# Fitting an antibody to a TrkA domain protein

Let's begin with the surface our antibody covers. The target, a TrkA domain protein, presents a stretch of beta strands where hydrophobic side chains lie beside arginines, bordered by a proline-glycine loop and a loop carrying glutamine and valine.

Here is the target: MNIERTTLPGIGVRHTFTTGQGRRIGIVEYQVGDRRDIVHDDPDDPDRMVSLTLTRSEASALAALLGFPELVAVAA

And here is our starting antibody Fv: VH: EVQLVQSGAEVKKPGASVKVSCKASGYTFTSYSMHWVRQAPGQGLEWIGGIDPDFRKAIYRRKFQGRVTMTADTSTSTVYMELSSLRSEDTAVYYCARGDVTALAYWGQGTLVTVSS VL: DVQVTQSPSSLSASVGDRVTITCRSSQSTEDSDGYDSLSWYLHKPGKAPQLLIYEASNRASGVPDRFSGSGSGTDFTLTISSLQPEDFATYYCMQDMYGQLTFGQGTKVEIK

The predicted pose of the binder on its target:
């Protein structure tokens, strides 16, 4: 899997990769604020992008759940 | 071989809008940001904003927030900047420039926008 | 907002002179990788700006050896070791951190 890192002057850093099923996924870390965008193509319109805006802590929680769910504290 | 070709000069009245295009060639359009910079007569260079053409995400200088919109068309490798509610102080040469890591490495030829009554 | 101030605002020089221009950013230009996000441009009337130096000290492709950049953090210098006739222009520094690109006010280099 090839991950491309692109520095965007004044904006931030973008990481992109293509899944094994051919879907393009991007993560944008902005220079300012606590913002992380997850961006992916629309399966019905490849020229349309769909994004989800997360805080840094929300992005960390998502990463933990996807990669290391046994380390995530679960409230009862 | 990287080229940024901008649309031609515009003359506008106060209160109107202008849309300037910047067509890119010679590189992978979605791999770099595109920025707009202007120079009014007798003034220095002023950044207006920038767009990630891959994800169509733009940031704008606070001064222009609400008056400027930047868009990208990947099928034509073209970025657009639209500036609304024009005033005489918006008279300037407008440049597009490709963002390259930590610099603006390639520039368009400039587009003169004149706002006069 | 980040403020970027150049000094001097203008200068007069002769062909062959050594010219030094300074640039100060109100905030550090160092990015998360430790590189300074500071670049220098040359601008002549009627032409597009031209990148000279990126990351504080790296010459852009095709830029002559007489141009050099130095400095780090908040204080930067552009040096032209031996001024040539084609170097009479306005020079700008630019930082590209903090969600904005900020140019200095410019330094006009004129023939004496």
């Amino acid at each position: 899997m090839n991950i491309e890192r692109t520095t965007l002057p004044g904006i931030g850093v973008r990481h992109t990769f293509t899944t094994g099923q051919g879907r393009r996924i991007g993560i944008v870390e902005y220079q300012v604020g606590d913002r992380r965008d997850i961006v992916h193509d629309d399966p019905d319109d490849p020229d349309r992008m769909v994004s989800l805006t997360l805080t840094r802590s929300e992005a960390s929680a998502l990463a933990a759940l996807l990669g290391f769910p046994e380390l995530v504290a679960v409230a009862a | 071989e990287v080229q940024l070709v901008q649309s031609g000069a515009e003359v506008k009245k106060p209160g109107a809008s202008v849309k300037v295009s910047c067509k890119a060639s010679g590189y992978t359009f979605t791999s770099y940001s595109m920025h707009w910079v202007r120079q009014a007569p007798g003034q220095g260079l002023e950044w207006i904003g920038g767009i990630d053409p891959d994800f169509r995400k733009a940031i704008y200088r606070r001064k222009f927030q609400g008056r400027v919109t930047m868009t990208a068309d990947t099928s034509t490798s073209t970025v657009y900047m639209e500036l609304s509610s024009l005033r005489s102080e918006d008279t300037a040469v407008y440049y597009c420039a490709r963002g390259d890591v930590t610099a603006l490495a390639y520039w368009g030829q400039g587009t003169l926008v004149t706002v006069s009554s | 907002d980040v403020q970027v101030t150049q000094s001097p605002s203008s200068l007069s020089a002769s062909v062959g002179d050594r010219v030094t221009i300074t640039c100060r950013s109100s905030q550090s230009t160092e990015d998360s990788d430790g590189y300074d996000s500071l670049s220098w441009y040359l601008h002549k009337p009627g032409k597009a700006p031209q990148l000279l130096i990126y990351e504080a000290s790296n010459r852009a492709s095709g830029v002559p050896d007489r141009f050099s950049g130095s400095g780090s953090g908040t204080d930067f210098t552009l040096t032209i070791s031996s001024l040539q006739p084609e170097d009479f222009a306005t020079y700008y520094c630019m930082q590209d951190m903090y969600g904005q690109l900020t140019f200095g006010q410019g330094t006009k280099v004129e023939i004496k």

Every structure we discuss, and every verdict on binding, comes from computation rather than measurement. Antibody residues carry HC or LC, for heavy or light chain, and unlabelled residues are the target's. Numbering runs sequentially along each chain. We compare each candidate with the current lead, initially this starting design.

## HC H35->T + HC I51->L + HC D54->N

HC H35 only grazes P9, as HC I51 does I11. HC D54, in CDR-H2, forms salt bridges with R14 and R24.

Of the two, the current lead and this candidate, the better predicted binder is the lead. The candidate cannot be placed reliably on the target, so its contacts offer no explanation.

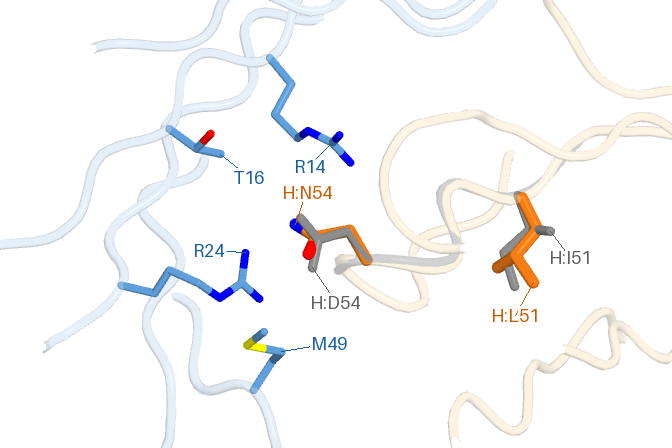
HC D54->N + HC I51->L laid onto the earlier design's pose, with old side chains gray, new ones orange, and target residues R14, T16, R24 and M49 blue. Only one of the repeated predictions is pictured each time, with dashes for its possible hydrogen bonds; the text follows the consensus of the predictions, so the two can differ.

## LC M97->H + LC G99->T

Now to CDR-L3, where LC M97 brushes Q31 and LC G99 hydrogen-bonds to it through its backbone.

Per the model, this pair probably lowers affinity sharply. No dependable pose emerges. Perhaps a beta-branched threonine fits the loop poorly, but either edit could be responsible.

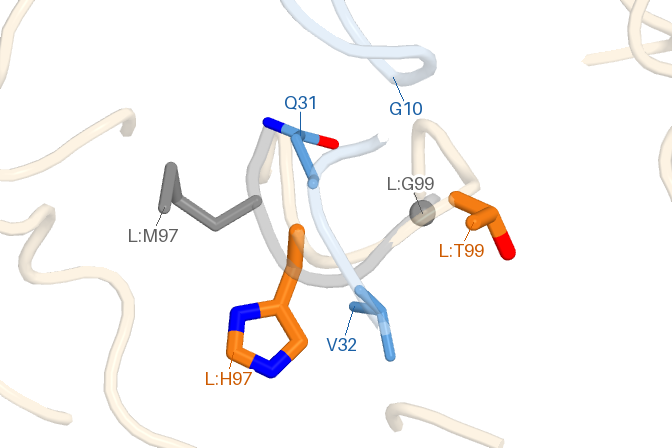
LC G99->T + LC M97->H beside target residues G10, Q31 and V32.

## LC Y35->I + LC G99->N

LC Y35, in CDR-L1, has no lasting target contact, and LC G99 offers just that backbone bond to Q31.

With these edits, the antibody is expected to bind more strongly, and the candidate becomes the current lead. LC N99 keeps the bond, rests against Q31 and V32, and hydrogen-bonds to the backbones of G10, I11, Q31 and V32. An amide both donates and accepts hydrogen bonds, so it plausibly ties the two target loops together, though we haven't isolated its effect. Meanwhile, HC H35 settles against P9 and HC I59 leaves G10 and I11.

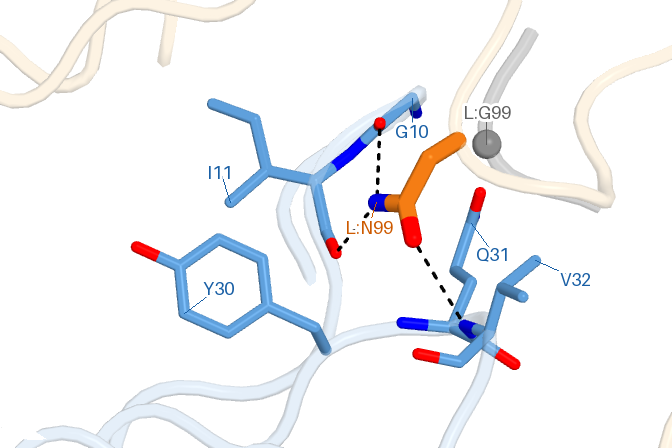
LC G99->N among target residues G10, I11, Y30, Q31 and V32.

## HC D54->L + LC Y98->G

HC D54 pairs with R14 and R24. LC Y98 lies against V32, its backbone bonded to Q31.

The modeled complex suggests that these edits loosen binding. HC L54 still touches R14, without the salt bridges, while LC G98 makes only glancing contact. HC H35 also loses its bond to P9, and HC V101 its packing against T7. Glycine may leave CDR-L3 too flexible, so we can't simply blame the missing charge.

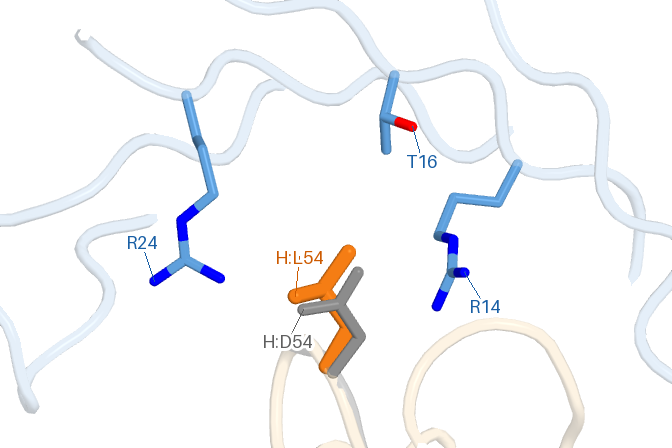
HC D54->L beside target residues R14, T16 and R24.

## HC F55->W + HC K57->H + LC D96->S

HC F55 covers R14, T16, G26, V28, V39 and M49. HC K57 hydrogen-bonds to S51, near the like charge of R35. LC D96 touches P9 and bonds to G10 and Q31.

Between this candidate and the current lead, the prediction favors the lead by far. HC W55 shifts toward R24, I25 and H40, leaving T16 and V28, which suggests the larger ring fits awkwardly. HC H57 bonds to Y30 instead of S51, and LC S96 bonds only through its backbone. Any of these changes could contribute.

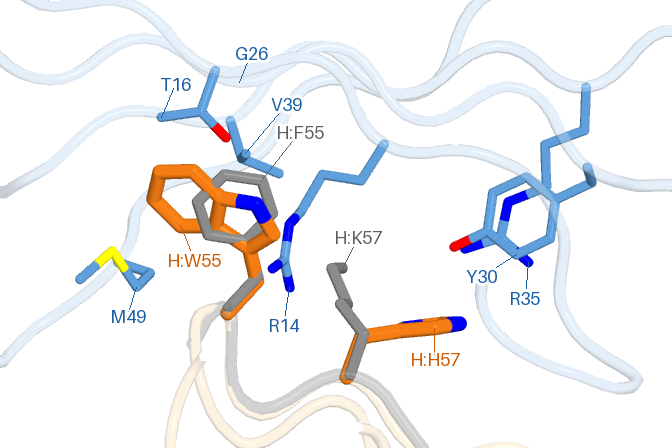
HC F55->W + HC K57->H with target residues R14, T16, G26, Y30, R35, V39 and M49.

## HC D52->W + HC D100->M

HC D52 sits against L8 and forms a salt bridge with R14. HC D100, in CDR-H3, hardly reaches P9.

According to the model, affinity probably falls steeply, and we get no trustworthy pose. Tryptophan cannot make that salt bridge and may crowd the site, but the other edit removes a negative charge too.

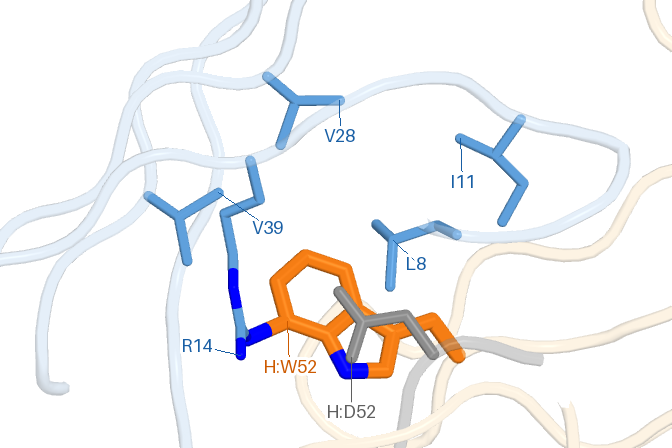
HC D52->W near target residues L8, I11, R14, V28 and V39.

## HC D100->G + LC L101->K

Both positions face P9: HC D100 skims it, and LC L101 presses against it.

Edited this way, the antibody is predicted to bind far less strongly, and its placement is uncertain. Burying a lysine against a nonpolar proline ring could be costly, and glycine might unsettle CDR-H3.

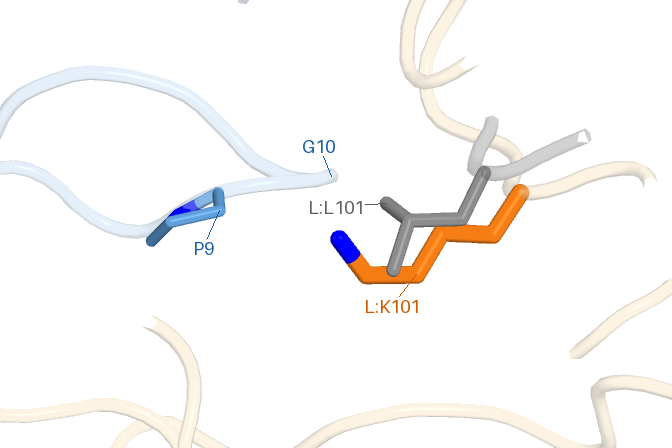
LC L101->K beside target residues P9 and G10.

## HC D54->N + HC F55->H + LC D96->E

Recall that HC D54 pairs with R14 and R24, HC F55 covers the hydrophobic patch around V28 and V39, and LC D96 meets P9, G10 and Q31.

The modeled complex points to looser binding than the current lead's. LC E96 preserves the aspartate's contacts, but HC N54 has no salt bridges. HC H55 bonds to Y30 and retains packing only against V39, so a polar ring probably covers this patch less well.

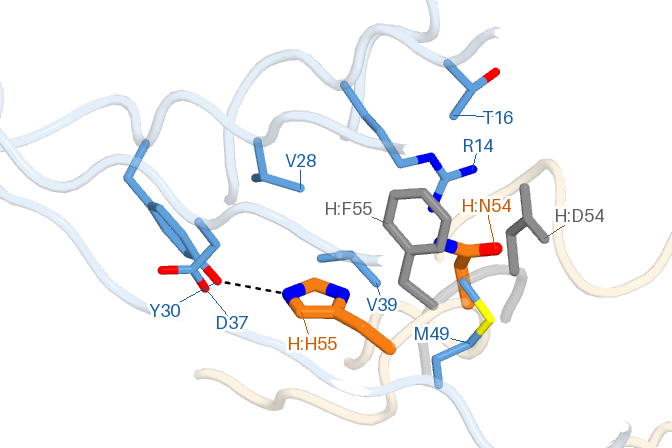
HC F55->H + HC D54->N with target residues R14, T16, V28, Y30, D37, V39 and M49.

## HC S31->I + LC N99->G

HC S31, in CDR-H1, lightly touches T6 and R14. LC N99 bridges the G10 and Q31 loops.

Of the two designs, the current lead is the better predicted binder. HC I31 gains a backbone bond to R14, but LC G99 keeps only its backbone bond to Q31. That supports a role for the asparagine side chain, although the accompanying edit clouds the test.

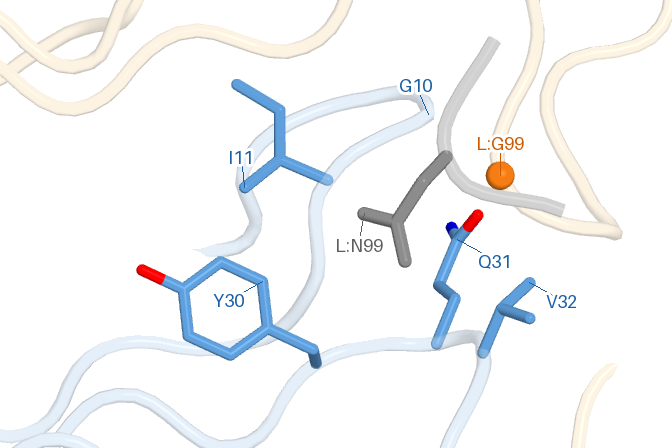
LC N99->G among target residues G10, I11, Y30, Q31 and V32.

## HC K57->A + LC Y98->L + LC N99->G

HC K57 bonds to S51 close to R35. LC Y98 and LC N99 both engage Q31 and V32, and the asparagine also reaches G10 and I11.

Per the model, this combination probably lowers affinity a great deal. Without a reliable pose, we can only suspect that lost hydrogen bonds outweigh any relief of repulsion near R35.

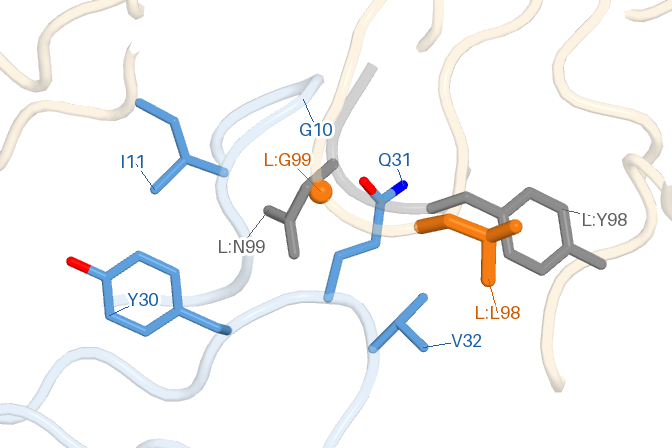
LC N99->G + LC Y98->L with target residues G10, I11, Y30, Q31 and V32.

## HC D54->L + HC A103->Y + LC D36->N

HC D54 has its salt bridges to R14 and R24, HC A103 grazes P9 from CDR-H3, and LC D36 makes no consistent contact.

With these edits, the antibody is expected to bind more strongly, so all three go forward. HC L54 lies against R14, whose hydrocarbon stem can suit a leucine. HC Y103 still only grazes P9, and LC N36 has no stable partner. Elsewhere, HC I59 regains I11 and LC D96 rearranges its bonds.

These contacts don't readily explain the gain. We saw this same leucine in a losing candidate, so the edits that accompany it evidently matter.

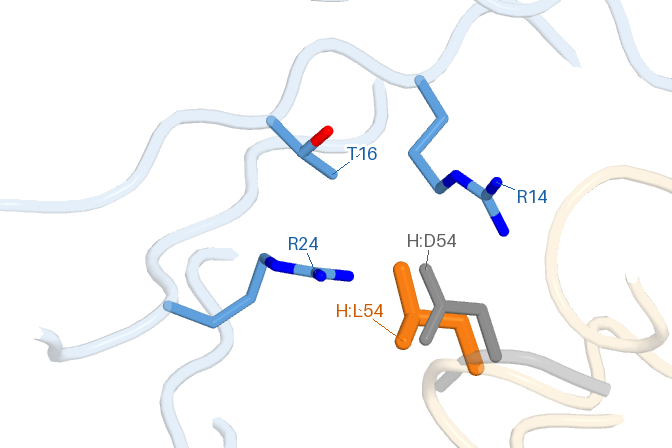
HC D54->L with target residues R14, T16 and R24.

## HC F55->M + HC A105->D

HC F55 spreads its ring over the strands around G26, V28 and V39. HC A105, in CDR-H3, has no persistent target contact.

The modeled complex suggests that this pair tightens binding, and it becomes the current lead. HC M55 keeps R14, G26, V28 and V39, exchanging T16 and M49 for I27 and D37. HC R56 now rests on M49, and HC V101 bonds to T7, backbone to backbone. Flexible, nonpolar methionine may follow this surface better than a rigid ring. HC D105 still has no regular contact, but could help indirectly.

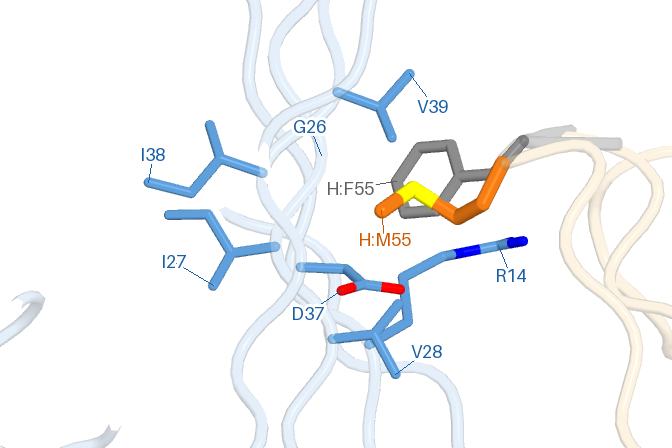
HC F55->M with target residues R14, G26, I27, V28, D37, I38 and V39.

## HC S33->F + HC D52->I + HC D100->G

HC S33 and HC D52 both lean on L8, and the aspartate also pairs with R14. HC D100 just brushes T7 and P9.

Of this candidate and the current lead, the lead is predicted to bind much better. The candidate finds no convincing pose. Crowding around L8, the missing salt bridge or an altered CDR-H3 could each be the cause.

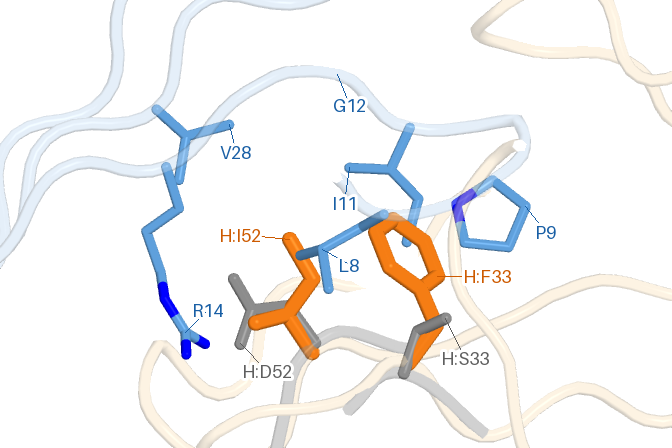
HC D52->I + HC S33->F laid onto the earlier design's pose, with target residues L8, P9, I11, G12, R14 and V28.

## HC V101->I + LC N99->D

HC V101 rests on T7 and bonds to its backbone. LC N99 bonds to the backbones of the G10 and Q31 loops.

The model says these edits probably cut affinity severely. HC I101 keeps the valine's contacts, but the LC D99 side chain bonds only to the V32 backbone, losing those of G10, I11 and Q31. A new salt bridge from HC K57 to D37 doesn't compensate. Aspartate has asparagine's shape but cannot donate hydrogen bonds from its charged side chain, which is the likely problem.

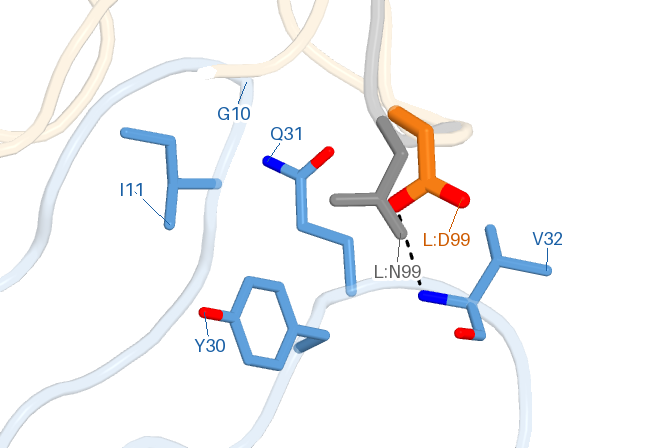
LC N99->D among target residues G10, I11, Y30, Q31 and V32.

## HC S33->M + HC R56->H

HC S33 touches L8. HC R56 bonds to the D47 backbone and lies against M49.

So edited, the antibody is predicted to bind far less strongly. HC M33 reaches L8, P9 and I11, while HC H56 trades the arginine's partners for R48. Despite some new contacts elsewhere, HC T30 loses its bond to R14, and HC D52 and HC L54 stop packing against that arginine. The edits may be shifting the heavy chain away from R14.

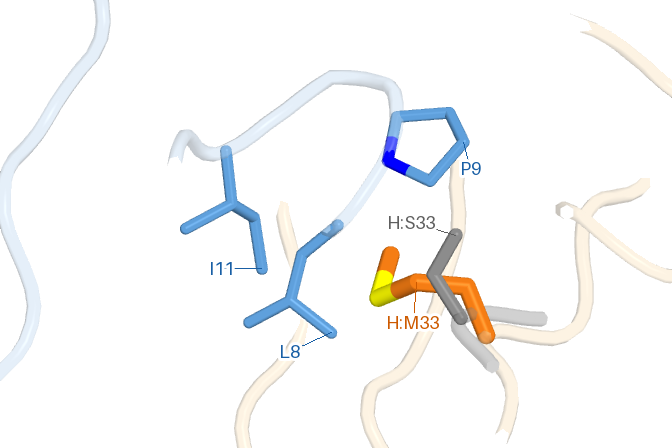
HC S33->M beside target residues L8, P9 and I11.

## What this target wants

Our best design is the lead produced by HC F55->M + HC A105->D, which also carries HC D54->L + HC A103->Y + LC Y35->I + LC D36->N + LC G99->N. It is predicted to bind far better than the start, with moderate confidence in its interface.

Here is its sequence: VH: EVQLVQSGAEVKKPGASVKVSCKASGYTFTSYSMHWVRQAPGQGLEWIGGIDPLMRKAIYRRKFQGRVTMTADTSTSTVYMELSSLRSEDTAVYYCARGDVTYLDYWGQGTLVTVSS VL: DVQVTQSPSSLSASVGDRVTITCRSSQSTEDSDGINSLSWYLHKPGKAPQLLIYEASNRASGVPDRFSGSGSGTDFTLTISSLQPEDFATYYCMQDMYNQLTFGQGTKVEIK

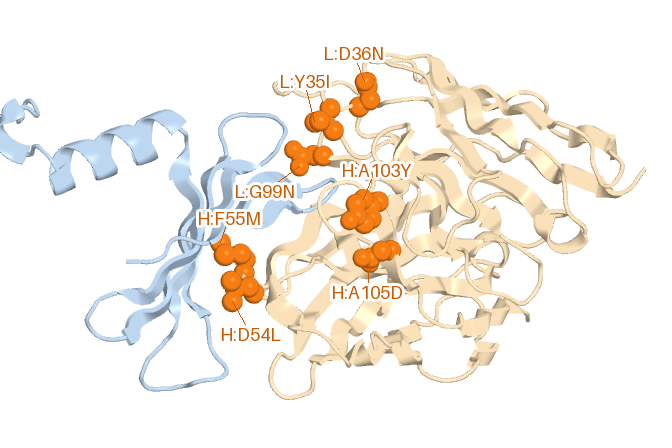
The whole final complex, with the target pale blue, the antibody pale orange, and side chains that differ from the start as orange spheres.

So what do the predictions favor, bearing in mind that every edit comes in company? At the G10 and Q31 loops, they favor a small amide that can donate hydrogen bonds, LC N99, supported by backbone bonds from LC D96 and LC Y98. Nearby, HC H35 and HC V101 hold the target backbone at P9 and T7.

On the strands, they favor a flexible hydrophobic side chain, HC M55, over V28 and V39. Around L8 and R14, they favor keeping small HC S33 and acidic HC D52, while HC position 54 can trade its charge for leucine in suitable company. Long HC R56 reaches out to D47 and M49.

They disfavor candidates with bulk at HC positions 33 or 52, tryptophan or histidine at HC position 55, a replacement for HC D100, or lysine facing P9 at LC position 101. And at LC position 99, they point away from glycine, threonine and aspartate, and toward asparagine.